# Exploring a minibinder's interface with TIFA

The target is TRAF-interacting protein with FHA domain-containing protein A (TIFA), from the marsupial order Diprotodontia. Its site combines strands and loops bearing aromatic, polar and charged side chains.

Target sequence: MSGFEDADTEETLTCFQVTVYHPNQEHNQVFQTLRFFNRERLSSMEVIKFGRSPNLCHYTFQDKQVSRVQFSLQPFKQFNSSVLSFEIKNLSKKTSLLVGNIELGYLNKMDLPGRCIVRFGEYQFLMEKEDGESLEYFETRFVLAPRSLLEERHYGKPVPENGFSSSTLPTEMDENEY

Starting 75-residue minibinder: GLVIISAKELLDALLEYAEERGDLERYRKIARFYRLSDPIPFVFDPGVEDGKPSDPDEEVLRKVMRLIVERRRRQ

Here is the predicted structure of the unmutated complex.
């Protein structure tokens, strides 16, 4: 063990950032148990559960409308891949889980895209994965969104879509009568 | 060329390999981490080098896949 520079272990960790939003987040404190801006190191052998129950879930929401276990993230490795992948699974009988445009019913699962919006009820989560070298550990980081993630305004470079959406407002209504 | 190996065939061969070596818990971990219980087949190229050289668990899978390929050739 080198005594040099705090045990120089340079293997980078995949960072899984979750930007969270709920319309009542300021009033209902639904995210009170999350530690924002902390990087939490987790084993890739753990299944990471989200829900209401602190006994069953690693991340909890203080909201009776959330199932005891709402959904899970399970790290896995694809053959011939050098990075971790993640599987998302809906564990709630009460609500569907939306992953981008895909709706998952109870016990349905899919591979999580590297960047996507996950939703259930009024909850919104932007999930973004920055790949790292470690297959044994990864990090989570929570960020609170000040506004809904579903309103499209400045996604990367603004495409002409702001002008695109403005192209037809009054005239389009006349054409819709056909 | 490329060989298609079902997840079930790979899981069965991996567990047989593990019994011979007395390390069933490690191989159950591999089976879980690579999702061998899912019905998604594996595409294997026996002529391609190992991917990341420091991944001993993937090397175990490659060894088992090579055994499957060799078994098929004897038939």
């Amino acid at each position: 063990m080198s005594g040099f520079e705090d045990a120089d272990t340079e293997e980078t960790l995949t960072c899984f950032q979750v930007t969270v939003y709920h319309p009542n987040q300021e009033h209902n404190q639904v995210f009170q148990t999350l530690r924002f801006f902390n990087r939490e190191r987790l084993s890739s052998m753990e299944v990471i559960k989200f829900g209401r129950s602190p006994n069953l879930c690693h991340y909890t929401f203080q909201d009776k409308q959330v199932s005891r276990v709402q959904f899970s993230l399970q790290p896995f490795k694809q053959f011939n891949s050098s990075v971790l992948s993640f599987e998302i699974k809906n564990l709630s009988k009460k609500t569907s889980l939306l992953v981008g445009n895909i709706e998952l019913g109870y016990l349905n699962k899919m591979d999580l895209p590297g960047r996507c919006i996950v939703r259930f009820g009024e909850y919104q989560f932007l999930m973004e994965k920055e790949d790292g070298e470690s297959l044994e550990y990864f990090e989570t980081r929570f960020v609170l969104a000040p506004r809904s993630l579903l309103e499209e305004r400045h996604y990367g470079k603004p495409v002409p879509e702001n002008g695109f959406s403005s192209s037809t407002l009054p005239t389009e209504m006349d054409e819709n009568e056909y | 060329g490329l060989v298609i190996i079902s997840a079930k065939e790979l899981l069965d061969a991996l567990l047989e390999y593990a019994e011979e070596r007395g390390d069933l818990e490690r191989y159950r971990k591999i089976a879980r981490f690579y999702r061998l219980s899912d019905p998604i087949p594996f595409v294997f190229d026996p002529g391609v080098e190992d991917g990341k050289p420091s991944d001993p668990d993937e090397e175990v899978l490659r060894k088992v896949m090579r055994l499957i390929v060799e078994r098929r050739r004897r038939q």

Initially, binder helix 2 lies against target M45, F76 and K77, while side chains from helix 2, strand 2 and helix 4 surround target F79. All structures and effects of sequence changes here are inferred from computer predictions, not measured. Each design alters the best binder so far, called the parent sequence.

## F to M at position 33, S to P at 54, V to T at 60

What do these substitutions do to predicted affinity? They raise it, and all three are kept. In helix 2, binder M33 retains phenylalanine's contacts except target L84, including the backbone hydrogen bond to target K77. That lysine trades bonds with binder Y34 and E58 for a salt bridge with D57. Binder positions 54 and 60 make no lasting contact, and no single substitution can take the credit.

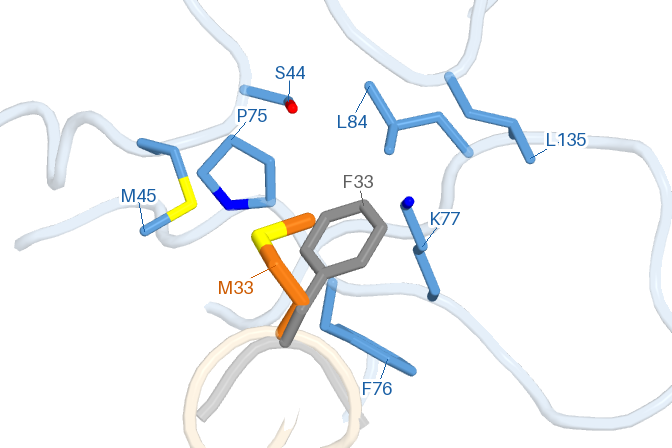
F to M at position 33 near target S44, M45, F76 and K77, with the old side chain gray, the new orange and target residues blue. Throughout, dashed lines are the polar contacts of just the one model drawn; the text goes by what most predictions agree on, which may be fewer bonds.

## L to N at position 2

With asparagine here, would the binder hold on more firmly? No, far less firmly in the prediction, which finds no reliable bound arrangement. Binder L2, in a loop, has no steady target contact, so contacts do not explain the loss.

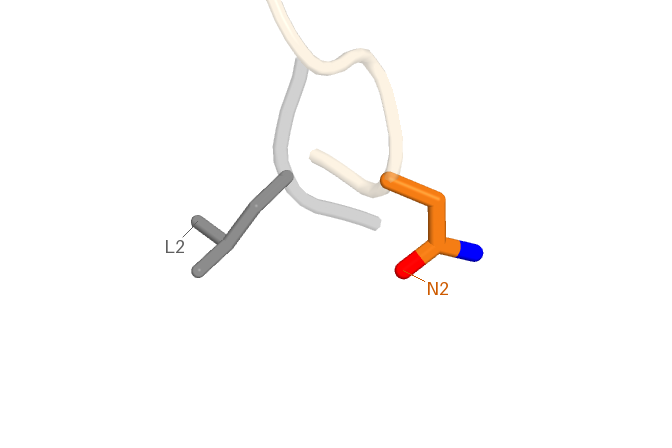
L to N at position 2, overlaid on the parent's pose, with no target residue nearby.

## Y to E at position 34, D to Q at 55, M to S at 65

True or false: is this design predicted to bind less well than the parent sequence? True, far less well, and its placement becomes uncertain. In the parent, binder Y34 and M65 rest against target F79, and D55 pairs with target K77. Losing hydrophobic cover and a complementary charge together is a plausible cause.

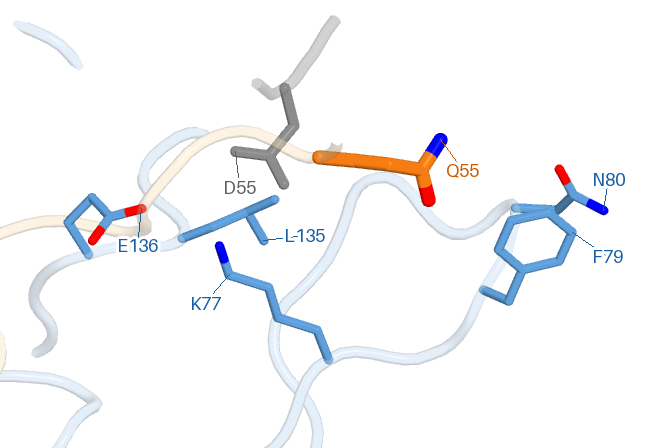
D to Q at position 55, overlaid on the parent's pose near target K77, L135 and E136.

## E to L at position 49

What is leucine's predicted effect on binding? Positive, and it is carried forward. Binder E49 in helix 3 has no steady partner, whereas L49 grazes target F79. Binder V48 now also meets that ring, P54 meets target S81, and Y34 regains its hydrogen bond to target K77. Leucine may help this region settle around the aromatic ring.

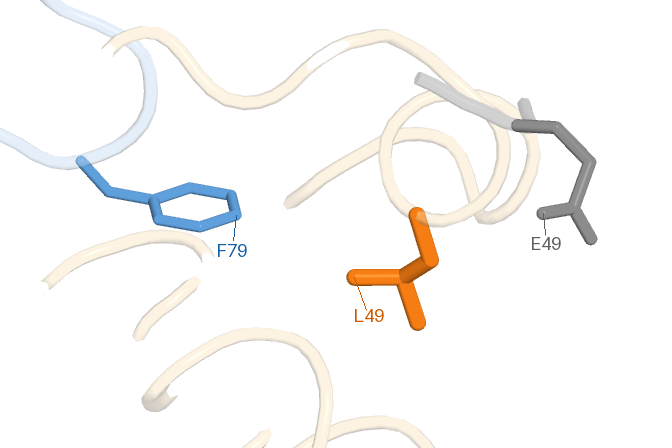
E to L at position 49 beside target F79, with the old binder overlaid on the new pose.

## F to Y at position 44

Does modelled binding rise with tyrosine here? No, it falls. Binder F44 in strand 2 presses against target F79, but Y44 only brushes it, and binder V48 loses the ring too. The added hydroxyl may fit poorly in this nonpolar cluster.

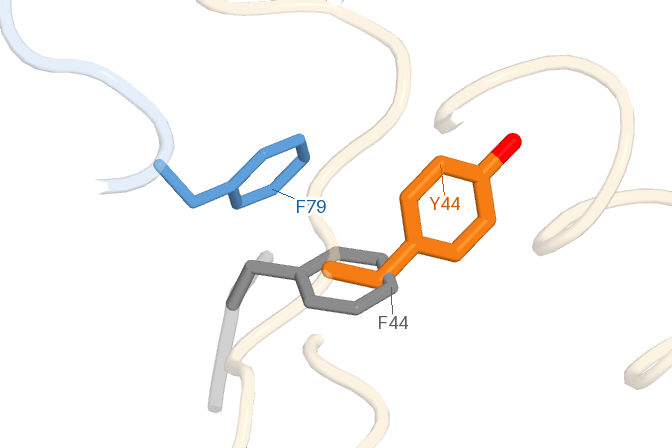
F to Y at position 44 beside target F79, with the old binder overlaid on the new pose.

## R to D at position 62, M to K at 65

Would this pair bind any differently from the parent sequence? Yes, it is expected to bind far more weakly, with no dependable pose. Both original helix 4 residues touch target F79, and binder R62 hydrogen-bonds to target N80. A short acid and a new positive charge probably make poor surroundings for the ring.

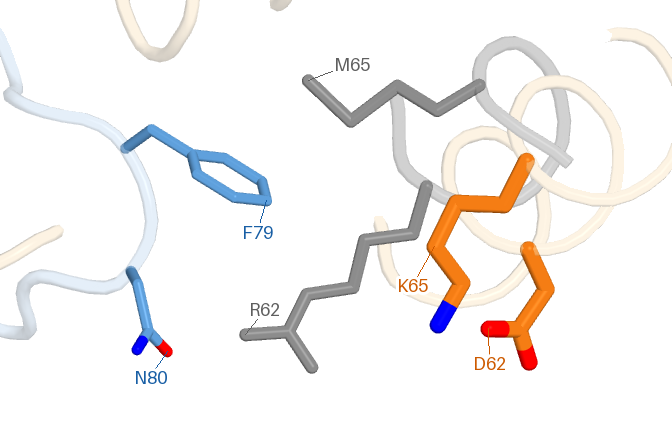
R to D at position 62 and M to K at 65, overlaid on the parent's pose near target F79 and N80.

## L to Y at position 49

What does tyrosine here do to predicted affinity? It lowers it sharply. Leucine's light touch on target F79 disappears, along with the packing of binder V48 and P54. The bulkier side chain may unsettle helix 3.

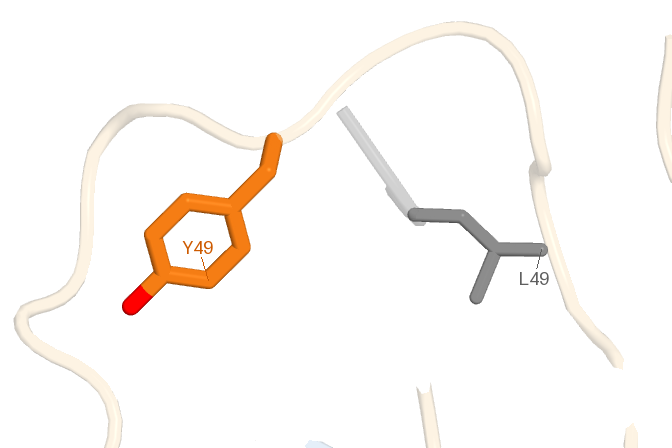
L to Y at position 49, with the old binder overlaid on the new pose and no target residue nearby.

## E to W at position 58

Would tryptophan give a firmer hold? No, the computed hold is much weaker. In the parent sequence, binder E58 in helix 4 pairs with target K77, touches F79 and hydrogen-bonds to the N80 backbone. Tryptophan lies against target F79 and N80 but makes neither polar bond, and binder R62 loses both its partners. Bulk apparently cannot replace this network.

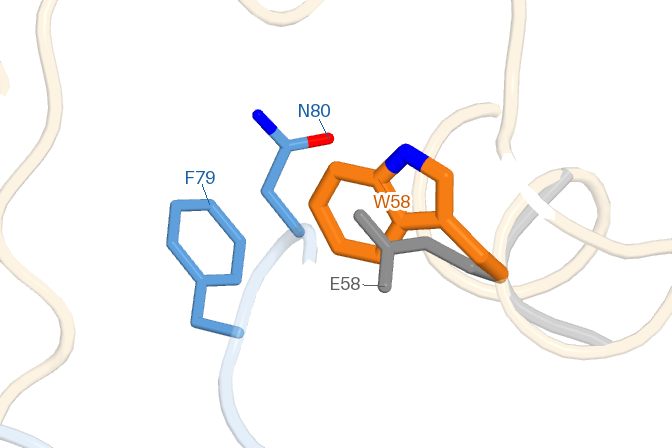
E to W at position 58 near target F79 and N80, with the old binder overlaid on the new pose.

## E to G at position 58

True or false: does glycine here weaken predicted binding? True, though less than tryptophan does. All of glutamate's contacts vanish, but binder R62 keeps its own, which may explain the smaller penalty.

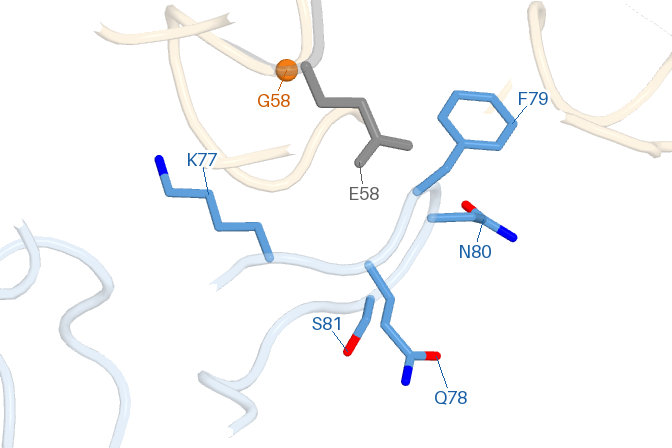
E to G at position 58 near target K77, F79 and N80.

## R to K at position 35, V to H at 48, L to V at 49

What is this trio's predicted effect on binding? Strongly negative. Binder K35, in a loop, preserves arginine's packing on target F76 and salt bridges to E87 and D111. Binder positions 48 and 49 both lose target F79, making helix 3 the likelier cause, although the substitutions are not tested separately.

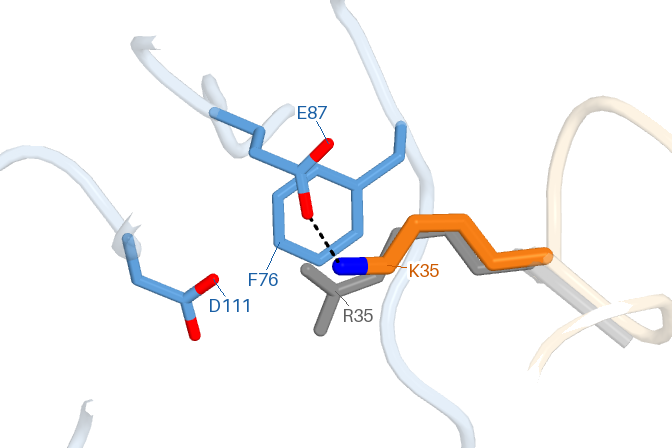
R to K at position 35 near target F76, E87 and D111.

## D to K at position 38, P to Y at 54, E to D at 58

Does computed binding rise with these three? No, it falls steeply, and the binder shifts. Binder K38 trades a salt bridge with target K109 for one with E87, while binder Y54 adds contact with target N80. Binder D58 loses glutamate's polar bonds, and R62 disengages. Aspartate may be too short, though any of the three could contribute.

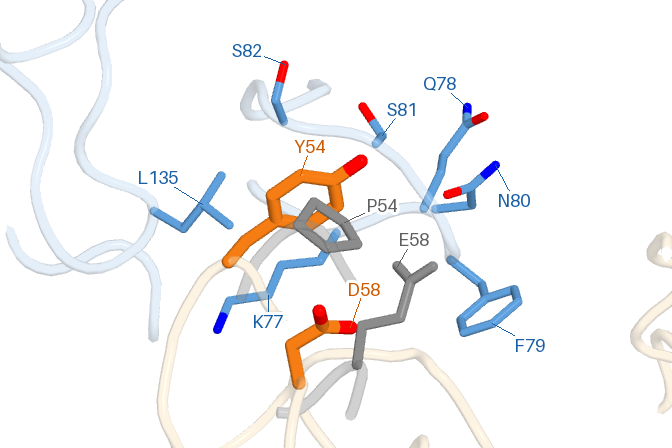
P to Y at position 54 and E to D at 58 near target K77, F79, N80 and S81.

## Y to F at position 27, P to N at 41

Would this design bind any differently from the parent sequence? Yes, more strongly in the prediction, so both substitutions stay. Neither position, in helix 2 and strand 2 respectively, steadily touches the target before or after. Elsewhere, binder K29, M33 and V48 gain contacts with target E136, M45 and N80 respectively, while target K77 loses its bonds to binder Y34 and E58. The benefit is presumably indirect.

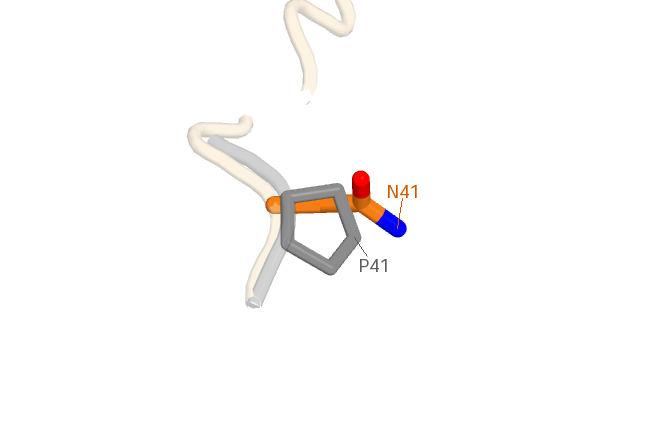
P to N at position 41, with no target residue nearby.

## R to F at position 32, F to L at 44, E to D at 58

What do these substitutions do to expected affinity? They lower it greatly, leaving no trustworthy pose. In the parent, binder R32 and E58 hydrogen-bond to the target backbone at M45 and N80, and binder F44 meets target F79. Phenylalanine's side chain cannot donate that bond, and the other replacements are smaller, so several anchors may fail together.

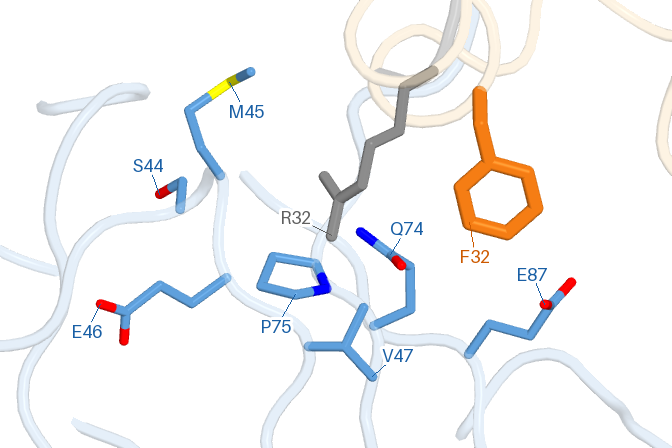
R to F at position 32 near target M45, E46, Q74 and P75.

## M to V at position 33, P to S at 54, D to N at 57

Would these three tighten the binder's hold? No, the modelled hold loosens. Binder V33 keeps target K77 but loses S44, M45 and F76, and the neutral binder N57 gives up a salt bridge to target K77. New hydrogen bonds from binder S54 to target K77 and S81 apparently do not compensate.

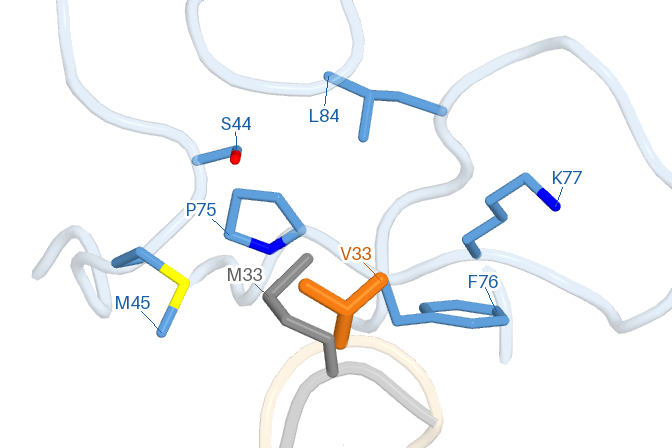
M to V at position 33 near target S44, M45, F76 and K77.

## K to V at position 29, M to E at 33

True or false: is this pair predicted to weaken binding? True, severely, and no convincing complex emerges. Both original helix 2 residues touch target M45, and binder K29 pairs with target E136. Removing that positive charge while putting an acid in methionine's packed position probably suits this patch poorly.

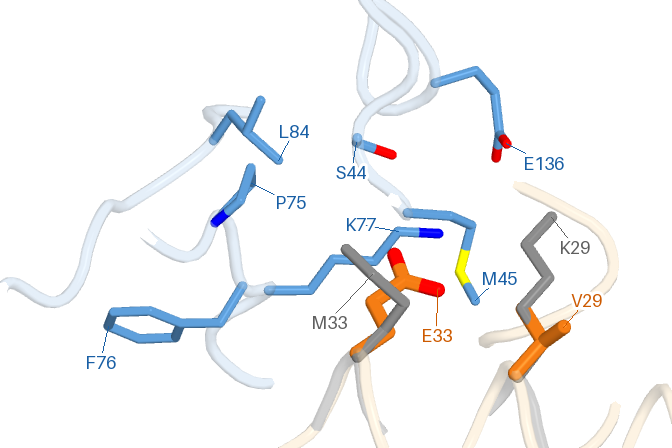
K to V at position 29 and M to E at 33, overlaid on the parent's pose near target M45, F76 and E136.

## M to Y at position 33, F to Y at 42, F to I at 44

In brief, what is the computed effect on binding? Very negative. Binder Y33 gains a hydrogen bond to target S44 but loses F76. Binder Y42 and I44 still touch target F79, although binder Y34 no longer does. These modest changes do not fully explain so large a drop.

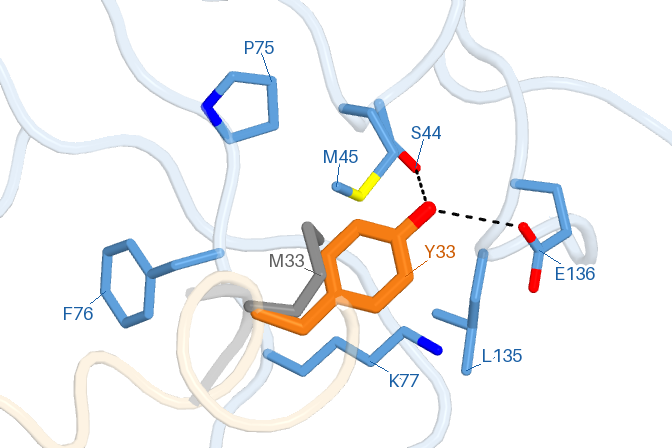
M to Y at position 33 near target S44, M45, F76 and K77.

## M to Q at position 33, D to V at 38

Does predicted binding rise with this pair? No, it falls. Binder Q33 adds a hydrogen bond to target K77 but loses S44 and F76, while binder V38 cannot keep aspartate's salt bridge to target K109. Either loss could be responsible.

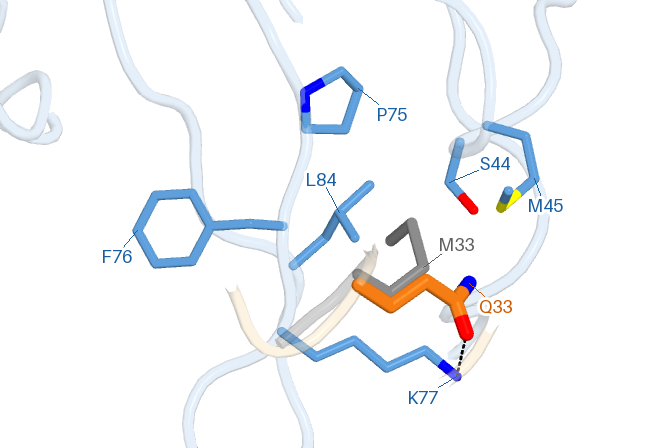
M to Q at position 33 near target S44, M45, F76 and K77.

## A to S at position 7, L to K at 15

Would this design bind any differently from the parent sequence? No, predicted binding is essentially unchanged, and the parent is retained. Both positions lie in helix 1 and lack steady target contacts before and after.

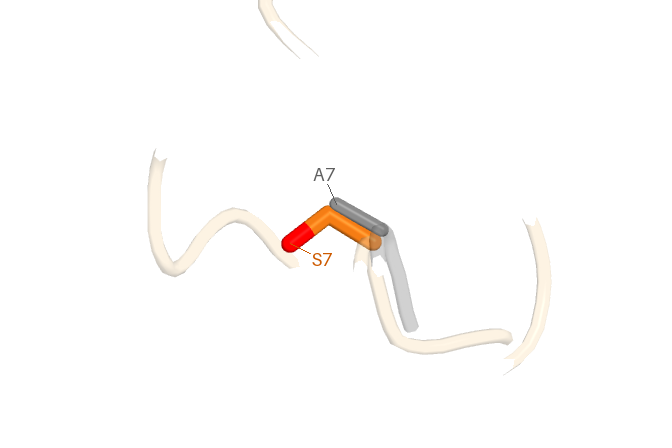
A to S at position 7, with no target residue nearby.

## What the predictions favor

The best design carries M33, P54, T60, L49, F27 and N41, and is predicted to bind far better than the start, with a confidently modelled interface.

Final sequence: GLVIISAKELLDALLEYAEERGDLERFRKIARMYRLSDPINFVFDPGVLDGKPPDPDEETLRKVMRLIVERRRRQ

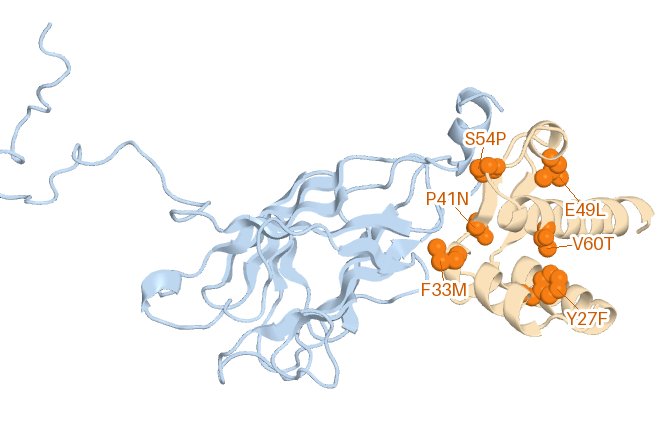
The final complex, with the target pale blue, the binder pale orange and side chains that differ from the start as orange spheres.

Above all, the predictions favor enclosing target F79 with binder Y34, F42, F44, V48 and M65. Phenylalanine is preferred to tyrosine at binder position 44, and leucine to glutamate or tyrosine at 49. The long polar side chains of binder E58 and R62 complete the enclosure while hydrogen-bonding to target N80.

At binder position 33, they appear to favor a flexible, nonpolar side chain reaching target S44, M45 and F76, although this position never changes alone. Nearby, binder R32 bonds to the backbone of target M45. Complementary charges surround these contacts: binder K29 with target E136, binder R35 with target E87 and D111, binder D38 with target K109, and binder D55 and D57 with target K77.

The predictions argue against making the hydrophobic residues around target F79 more polar, replacing binder E58, or trading packing for extra hydrogen bonds. Positions outside the interface also need care, since binder position 2 favors leucine over asparagine despite having no steady contact with the target.